The binder covered a largely nonpolar helical face near the N terminus of a DUF385 domain-containing protein from Cellulomonas, together with a neighbouring patch of strand and loop. It was a 64-residue minibinder with two helices and a C-terminal tail. All structures and binding outcomes described here came from computation, not from measurement.

Target sequence: MTSRRNALVLAVVRSPAHRILGRVRELRYTGPRSGADVRLPVEMVEHGDALVVLVGRATTKRWWRAFREPWPVVVTTGRRERHGIGQVLTADDPRRAAAAAAYQAVSPARVGPDDVLVLITPS

Starting binder sequence: DESEEEKERYFEEIEKRVKRLLAKIAKKEGAPSEDNLEELAELEEELLEALAELYYEKNFYEED

In silico complex, binder last:
Amino acid sequence: MTSRRNALVLAVVRSPAHRILGRVRELRYTGPRSGADVRLPVEMVEHGDALVVLVGRATTKRWWRAFREPWPVVVTTGRRERHGIGQVLTADDPRRAAAAAAYQAVSPARVGPDDVLVLITPS
Amino acid sequence: DESEEEKERYFEEIEKRVKRLLAKIAKKEGAPSEDNLEELAELEEELLEALAELYYEKNFYEED
Repeated sequence: MTSRRNALVLAVVRSPAHRILGRVRELRYTGPRSGADVRLPVEMVEHGDALVVLVGRATTKRWWRAFREPWPVVVTTGRRERHGIGQVLTADDPRRAAAAAAYQAVSPARVGPDDVLVLITPS
Repeated sequence: DESEEEKERYFEEIEKRVKRLLAKIAKKEGAPSEDNLEELAELEEELLEALAELYYEKNFYEED
């Protein structure tokens, strides 16, 4: 069910109608341990030339763990692809405050010190 | 059992509707005209409504 729902949302994200999903984009990467081709629909916020992801209910998810170390990703919206490096911003990362502020500027979500943020920088 | 089967059928109906709308949108994007632009806007609104039914019924999840 969840996998099928994600595939359906990704079909819309990659279609000409992608804008109806607002800031949702396809995050694609190779699982660093499994080698699996991972594709996820994820809300992303522009922050300069980077993208910021807030991981909802992070304790129940495993995908963000791939980004404990910098890891290559491809972000797709419609037919446009952006290559980047995804990395979790730990609480002591000097970039975290600005990334959280950028996210909160366009989203009602509040970013706390224990929330997981992933920064995607251009590569 | 039957409750789970009903949820599966509900998802399948929304899935069919989304796929049908995407096909119509792609076809009209390939042949733009003033009438097609209005129909595209209507199709996109219907698509948003269909997705909202999925989104509100179940939490959005990422794969491991």

In the starting model, the binder's helices lay against target Leu8, Ala11, Val12 and Ile20, with salt bridges to target Arg4 and Arg19, while its tail reached target Leu40 and Pro41. Each mutant was made from the current lead, initially this design, and compared with it. All mutations were in the binder.

Mutant 1 combined p.Ile25Val, p.Glu44Val and p.Leu48Tyr. On the target, Ile25 had touched Ala17, Glu44 had paired with Arg19 and contacted Ile20, and Leu48 had grazed Ile20. The mutant ranked worse and could not be placed reliably. Losing the salt bridge may have contributed, but the three effects were inseparable.

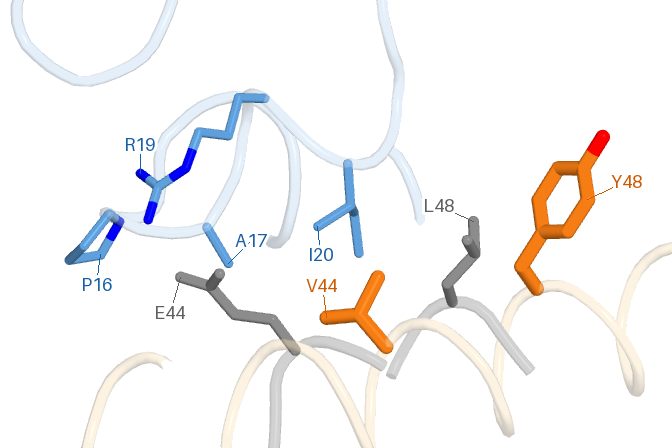
Binder p.Glu44Val and p.Leu48Tyr overlaid on the earlier pose near target Ala17, Arg19 and Ile20, with old side chains gray, new ones orange and target residues blue. Dashes in these pictures mark polar contacts in a single prediction; the text follows the consensus of the predictions, so the two can differ.

Mutant 2 carried p.Phe11Leu, p.Glu44Gln and p.Glu63Lys. Phe11 had rested on target Met1, Arg4 and Leu8, Glu44 had met target Arg19 and Ile20, and Glu63 had brushed target Thr2, Asn6, Leu40 and Trp63. Predicted affinity was lower, and the binding mode was uncertain. A smaller hydrophobe or either charge change could have been responsible.

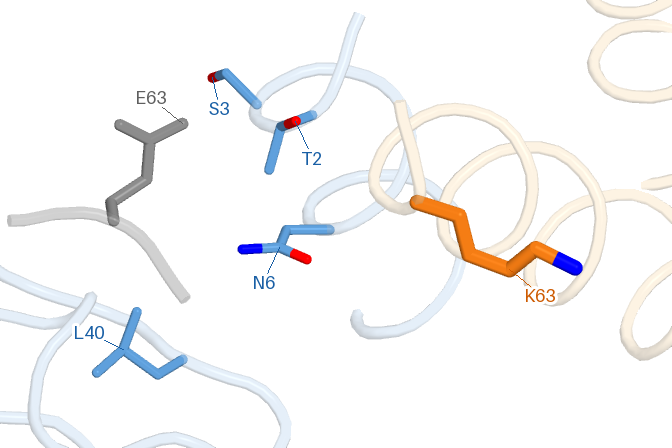
Binder p.Glu63Lys overlaid on the earlier pose beside target Thr2, Asn6 and Leu40.

In mutant 3, p.Lys7Glu reversed the charge of a first-helix residue that only skimmed target Met1. This was predicted to be harmful, and no dependable complex emerged. So marginal a contact did not explain the result.

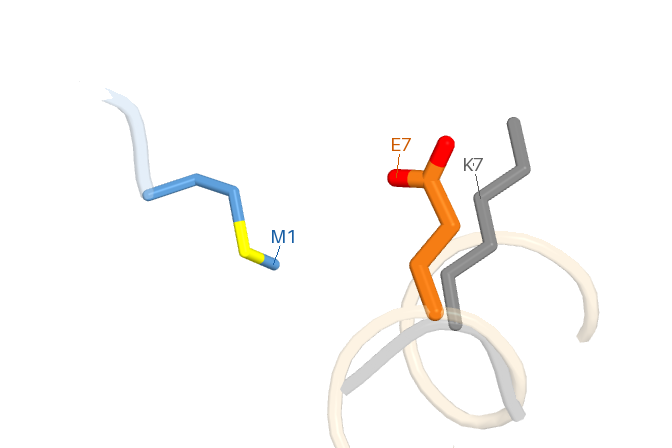
Binder p.Lys7Glu overlaid on the earlier pose near target Met1.

Mutant 4 introduced p.Leu47Ile in the second helix, where leucine had nestled against target Val12 and Ile20. It ranked worse, with no trustworthy placement. Isoleucine is similarly hydrophobic but branches nearer the backbone, which may have suited the helix or this patch less well.

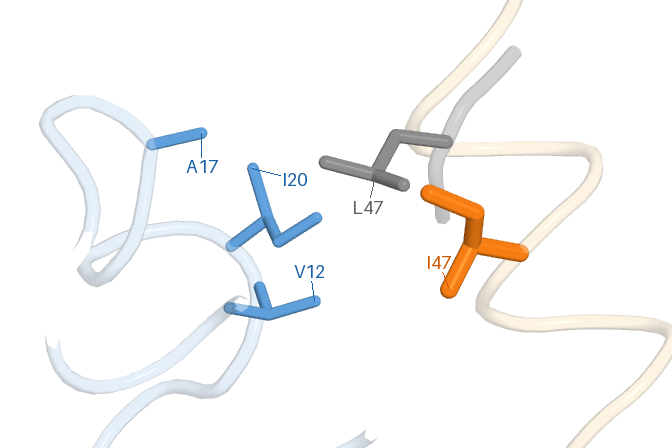
Binder p.Leu47Ile overlaid on the earlier pose among target Val12, Ala17 and Ile20.

Mutant 5 made p.Glu63Asn in the tail, where glutamate had lain loosely by target Thr2, Asn6, Leu40 and Trp63. Predicted affinity was higher, and this became the current lead. Asn63 sat against target Val42, Glu43 and Val53 and hydrogen-bonded to the backbone of target Glu43 and Leu54. Binder Tyr61 gained contact with target Val24, and binder Glu62 gained hydrogen bonds to target Asn6 and the Pro41 backbone. A short, neutral amide, able to both donate and accept hydrogen bonds, probably helped seat the tail against the strands.

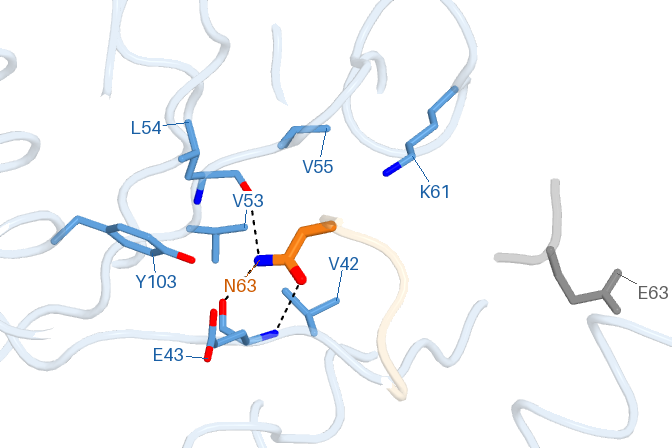
Binder p.Glu63Asn, with the old binder overlaid on the new pose, near target Val42, Glu43, Val53 and Leu54.

In mutant 6, p.Tyr61Pro replaced the tail aromatic that lay on target Val24 and Glu43. The mutant ranked worse, and its position was unresolved. In this background, the tail may have depended on the ring's contacts or adapted poorly to proline's restricted backbone.

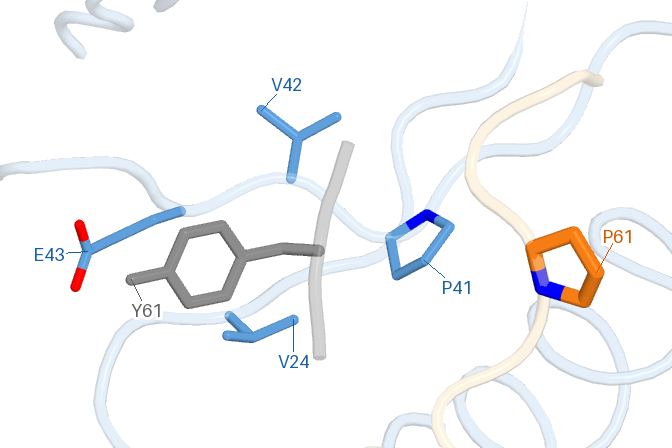
Binder p.Tyr61Pro overlaid on the earlier pose near target Val24, Pro41 and Glu43.

Mutant 7 combined p.Arg17Thr, p.Glu44Phe and p.Tyr55Phe. Arg17 had lacked a consistent partner, Glu44 had touched target Ile20, and Tyr55 had touched target Val9. The set was predicted to be harmful and gave no reliable complex, leaving the responsible mutation unknown.

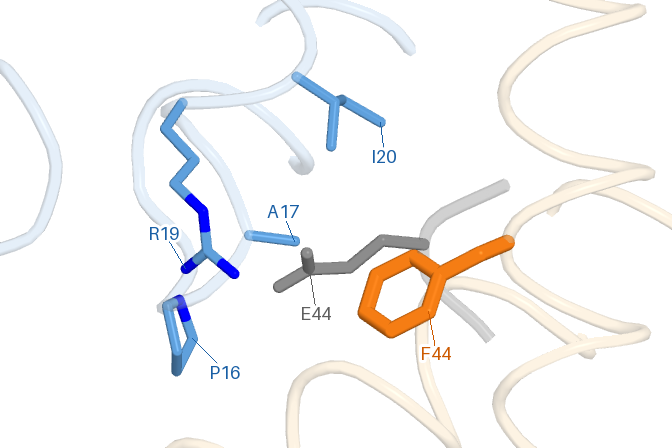
Binder p.Glu44Phe overlaid on the earlier pose near target Ala17, Arg19 and Ile20.

Mutant 8 carried p.Glu44Ala alone, shortening the side chain that contacted target Ile20. Predicted affinity was far lower, and the binder could not be positioned with confidence. The lost contact hardly explained so large an effect. Since every mutant lacking Glu44 had fared poorly, its negative charge may have mattered near target Arg19, although the current lead showed no salt bridge there.

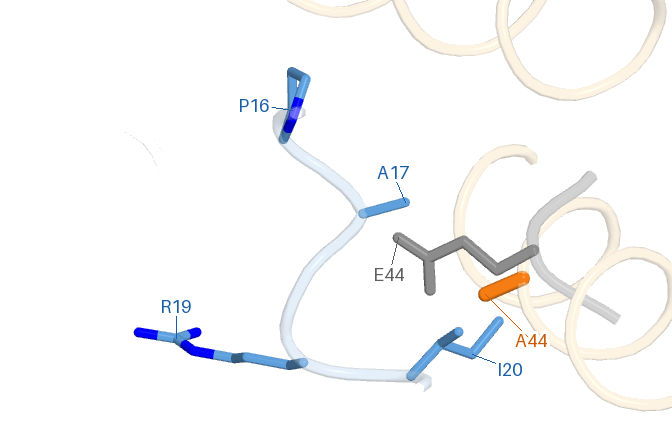
Binder p.Glu44Ala near target Pro16, Ala17, Arg19 and Ile20.

Mutant 9 brought together p.Glu8Met, p.Ile25Arg and p.Leu54Ile. On the target, Glu8 had paired with Arg4, Ile25 had touched Ala17, and Leu54 had grazed Arg5 and Leu8. It ranked far worse, without a credible binding mode. Removing an acid and adding a base may have been unfavorable against this arginine-rich surface, though neither was tested separately.

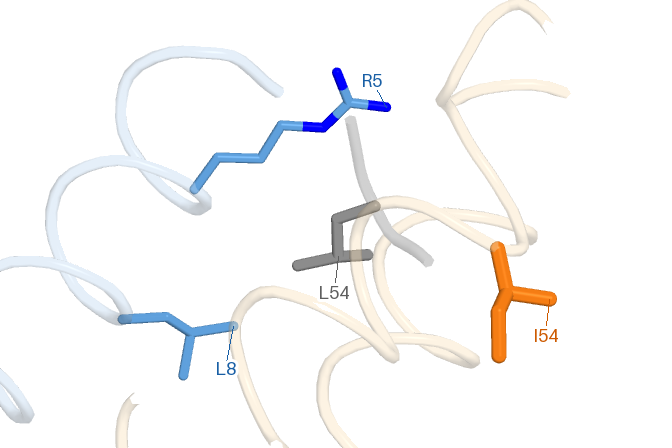
Binder p.Leu54Ile overlaid on the earlier pose beside target Arg5 and Leu8.

Mutant 10 contained p.Glu15Pro, p.Leu47Val and p.Asp64Glu. Glu15 had bridged to target Arg4 and touched target Leu8, Leu47 had met target Val12 and Ile20, and the Asp64 backbone had hydrogen-bonded to target Lys61. Together they were predicted to be very harmful, and the complex was poorly defined. Proline tends to break helices and valine shortened a nonpolar contact, so several causes were plausible.

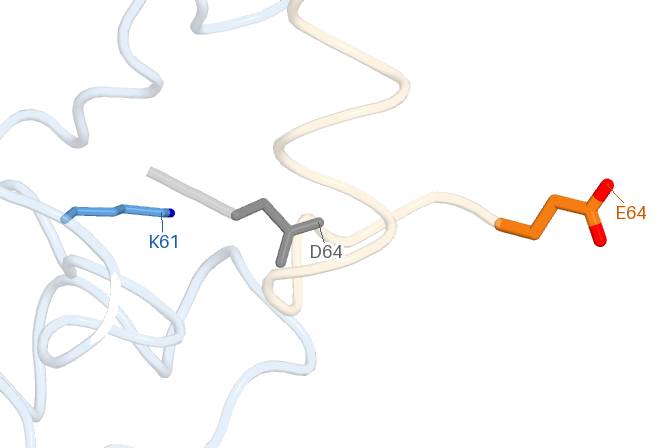
Binder p.Asp64Glu overlaid on the earlier pose near target Lys61.

In mutant 11, p.Glu15Leu alone replaced the glutamate that paired with target Arg4 and leaned on target Leu8. The mutant ranked far worse and yielded no dependable placement. Leucine is nonpolar and favors helices, so the missing salt bridge was the likeliest cause, a loss shared with the proline substitution.

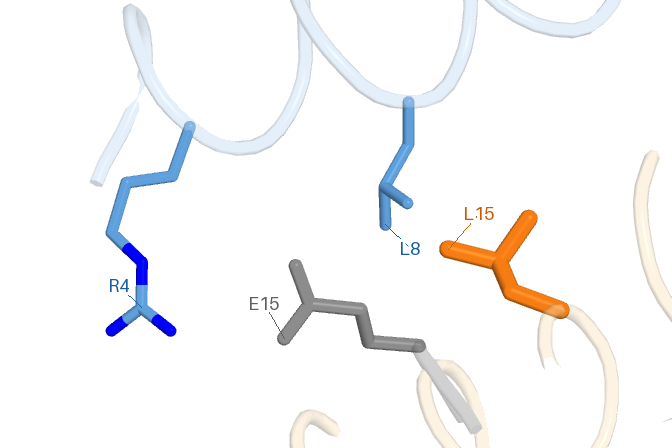
Binder p.Glu15Leu overlaid on the earlier pose beside target Arg4 and Leu8.

Mutant 12 combined p.Leu48Ile, p.Phe60Val and p.Tyr61Arg. On the target, Leu48 had contacted Ile20, Phe60 had covered Val9 and Leu21, and Tyr61 had lain on Val24 and Glu43. Predicted affinity was much lower, with no reliable pose. Removing both tail aromatics may have cost nonpolar contact, but no mutation could be singled out.

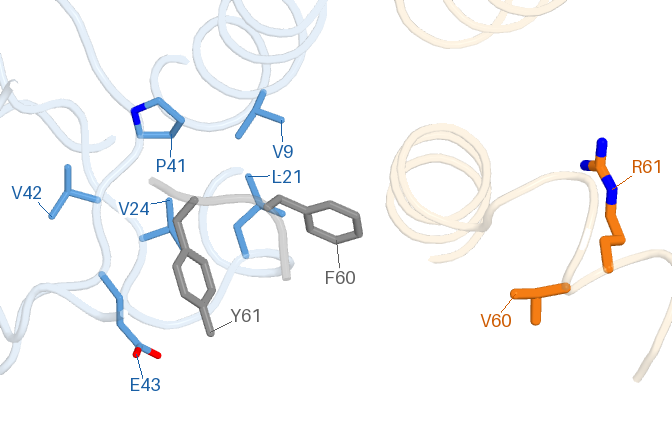
Binder p.Phe60Val and p.Tyr61Arg overlaid on the earlier pose near target Val9, Leu21, Val24 and Glu43.

Mutant 13 introduced p.Leu48Lys at a second-helix position touching target Ile20. It ranked better and became the current lead. Lys48 still touched Ile20, so the contacts did not explain the gain. Its long hydrocarbon stem may have preserved the packing while its charged tip suited the solvent.

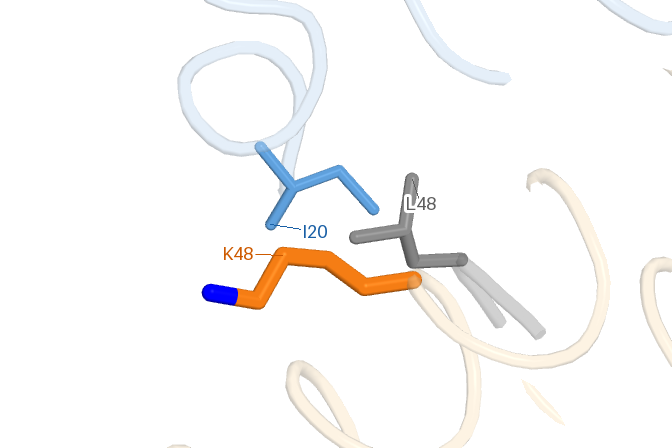
Binder p.Leu48Lys beside target Ile20.

In mutant 14, p.Asp64Gln changed the terminal residue, whose backbone had hydrogen-bonded to target Arg57 and Lys61. The mutation was predicted to be harmless but brought no gain, and was not kept. Gln64 found no consistent partner, binder Glu62 lost its links to target Asn6, Leu40 and Pro41, and binder Phe11 gained target Met1. The tail's end apparently tolerated some rearrangement.

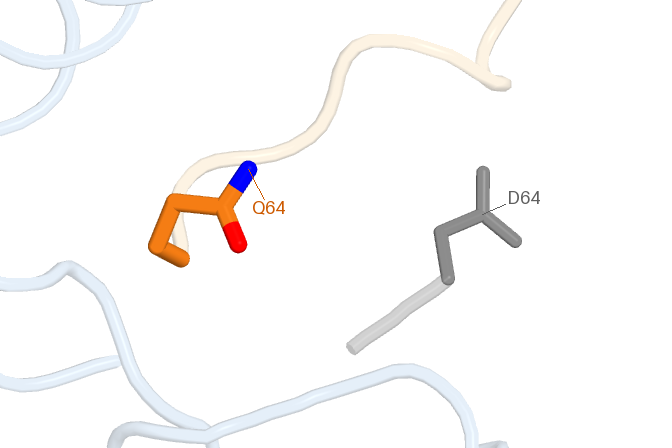
Binder p.Asp64Gln, with the old binder overlaid on the new pose and no target residue near enough to draw.

Mutant 15 made p.Glu57Leu, removing a second-helix salt bridge to target Arg5. Predicted affinity was essentially unchanged, and the current lead stood. Leu57 had no lasting target contact, and the binder shifted, with its Tyr61 leaving target Val24 and its Glu62 leaving target Asn6 and Leu40. This salt bridge appeared dispensable, unlike that of binder Glu15.

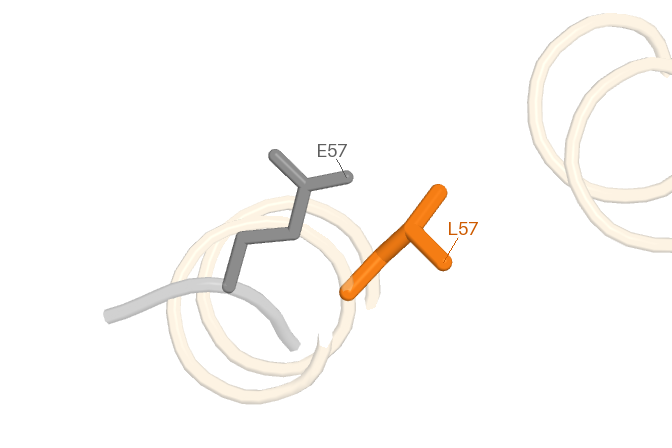
Binder p.Glu57Leu, with the old binder overlaid on the new pose and no target residue within drawing range.

Mutant 16 combined p.Leu51Met, p.Tyr61Pro and p.Asp64Gln. On the target, Leu51 had contacted Val12, Ile20 and Leu21, Tyr61 had lain on Val24 and Glu43, and the Asp64 backbone had bonded to Arg57 and Lys61. The set was predicted to be helpful, and all three mutations entered the current lead. In a shifted pose, Met51 met target Val9, Val12 and Leu21, while Pro61 and Gln64 only brushed target Lys61 and Arg57, respectively. Binder Phe11 gained target Met1, and binder Glu62 lost target Asn6, Leu40 and Pro41.

Flexible methionine may have fitted the nonpolar patch better, but it was never tested alone. Because p.Tyr61Pro had ranked worse in an earlier background and p.Asp64Gln alone had been neutral, the gain could be assigned only to the combination.

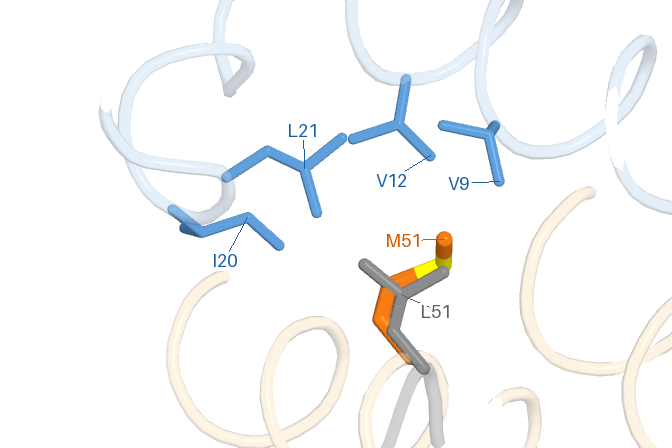
Binder p.Leu51Met among target Val9, Val12, Ile20 and Leu21.

In mutant 17, p.Lys58Met replaced a residue at the start of the tail that had no regular target partner. The mutant ranked better and became the current lead. Met58 lay against target Met1 and Arg5, and the pose shifted again. The binder's Asn59 backbone bonded to target Arg5 and its Phe60 gained target Arg5 and Val9, while its Leu54 left target Leu8. Methionine probably supplied nonpolar contact while removing a positive charge near the arginine.

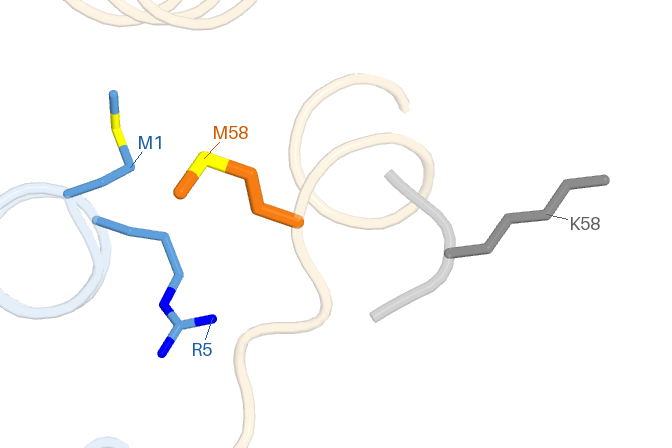
Binder p.Lys58Met, with the old binder overlaid on the new pose, beside target Met1 and Arg5.

Mutant 18 carried p.Glu13Arg, p.Ala31Asn and p.Glu57Leu, all at positions then without persistent target contacts. Predicted affinity was lower. The new residues also stayed clear of the target, yet binder Ile25 lost target Ala17 and binder Glu62 lost target Asn6 and Leu40. The effect was presumably indirect, perhaps through the binder's shape or reduced negative charge.

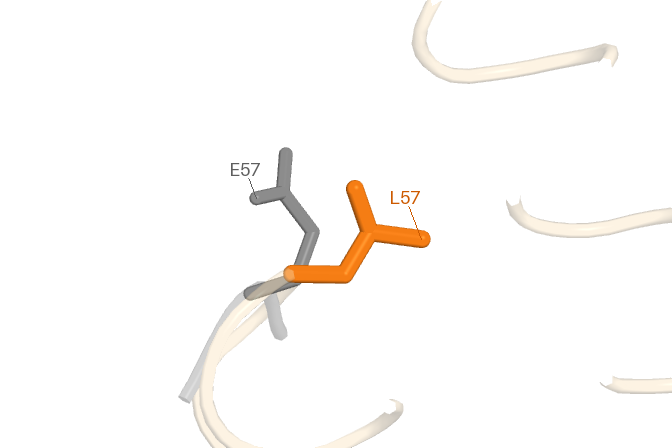
Binder p.Glu57Leu, with no target residue close enough to be shown.

Mutant 19 combined p.Glu8Lys, p.Phe60Tyr and p.Asn63Leu. On the target, Glu8 had touched Met1, Phe60 had covered Arg5, Val9 and Leu21, and Asn63 had lain against Val42, Glu43 and Val53 while bonding to the backbone of Glu43, Leu54 and Gly56. It ranked worse. Lys8 only grazed target Met1, Tyr60 lost steady contact, and Leu63 moved to target Val24 and Pro41. Binder Ile25, Leu54 and Met58 also lost contacts. Leucine's side chain cannot form asparagine's hydrogen bonds, and tyrosine's hydroxyl may have suited the nonpolar site poorly, but these effects were not separated.

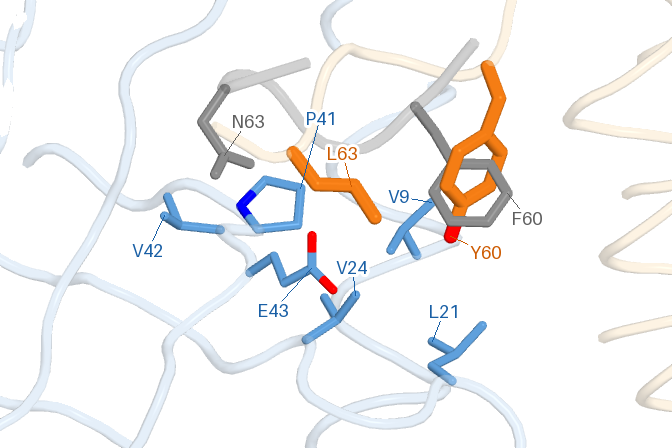
Binder p.Asn63Leu and p.Phe60Tyr, with the old binder overlaid on the new pose, near target Val9, Leu21, Val24 and Pro41.

The best design overall was mutant 17, which carried p.Leu48Lys, p.Leu51Met, p.Lys58Met, p.Tyr61Pro, p.Glu63Asn and p.Asp64Gln. It ranked far better than the starting design, and its interface was predicted with confidence. In this model, binder Glu62 again engaged target Asn6, Leu40 and Pro41 and also paired with target Arg5.

Final binder sequence: DESEEEKERYFEEIEKRVKRLLAKIAKKEGAPSEDNLEELAELEEELKEAMAELYYEMNFPENQ

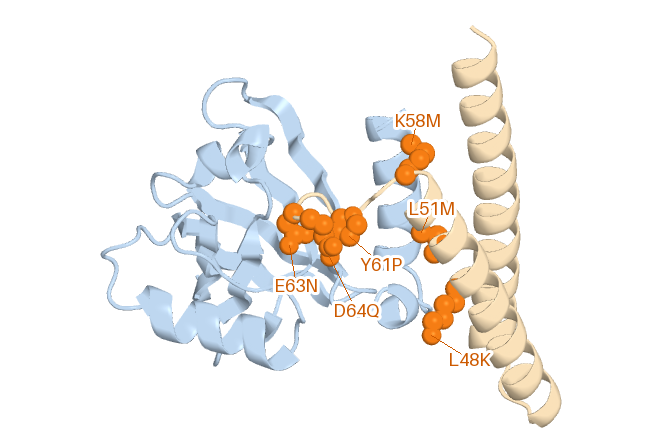
The whole final complex, with the target pale blue, the binder pale orange and side chains differing from the start shown as orange spheres.

Overall, the predictions favored nonpolar side chains over the target's helical face: binder Phe11 on Met1 and Leu8, Leu22 on Ala11 and Val12, Leu47 on Val12 and Ile20, and Met51 and Phe60 on Val9 and Leu21. Of these, only Leu47 was changed in isolation, and even isoleucine ranked worse there. Single mutations supported glutamate at binder position 15, opposite target Arg4, and at position 44, near target Ala17. They also supported lysine at 48 beside target Ile20, methionine at 58 against target Met1 and Arg5, and asparagine at 63, bonding to the backbone of the target's strands.

The predictions disfavored replacing binder Glu15 or Glu44 with the uncharged residues tried, placing a β-branched residue at 47, or reversing the charge of Lys7. Binder positions 57 and 64 each tolerated a substitution, whereas proline at 61 was favored only alongside other changes.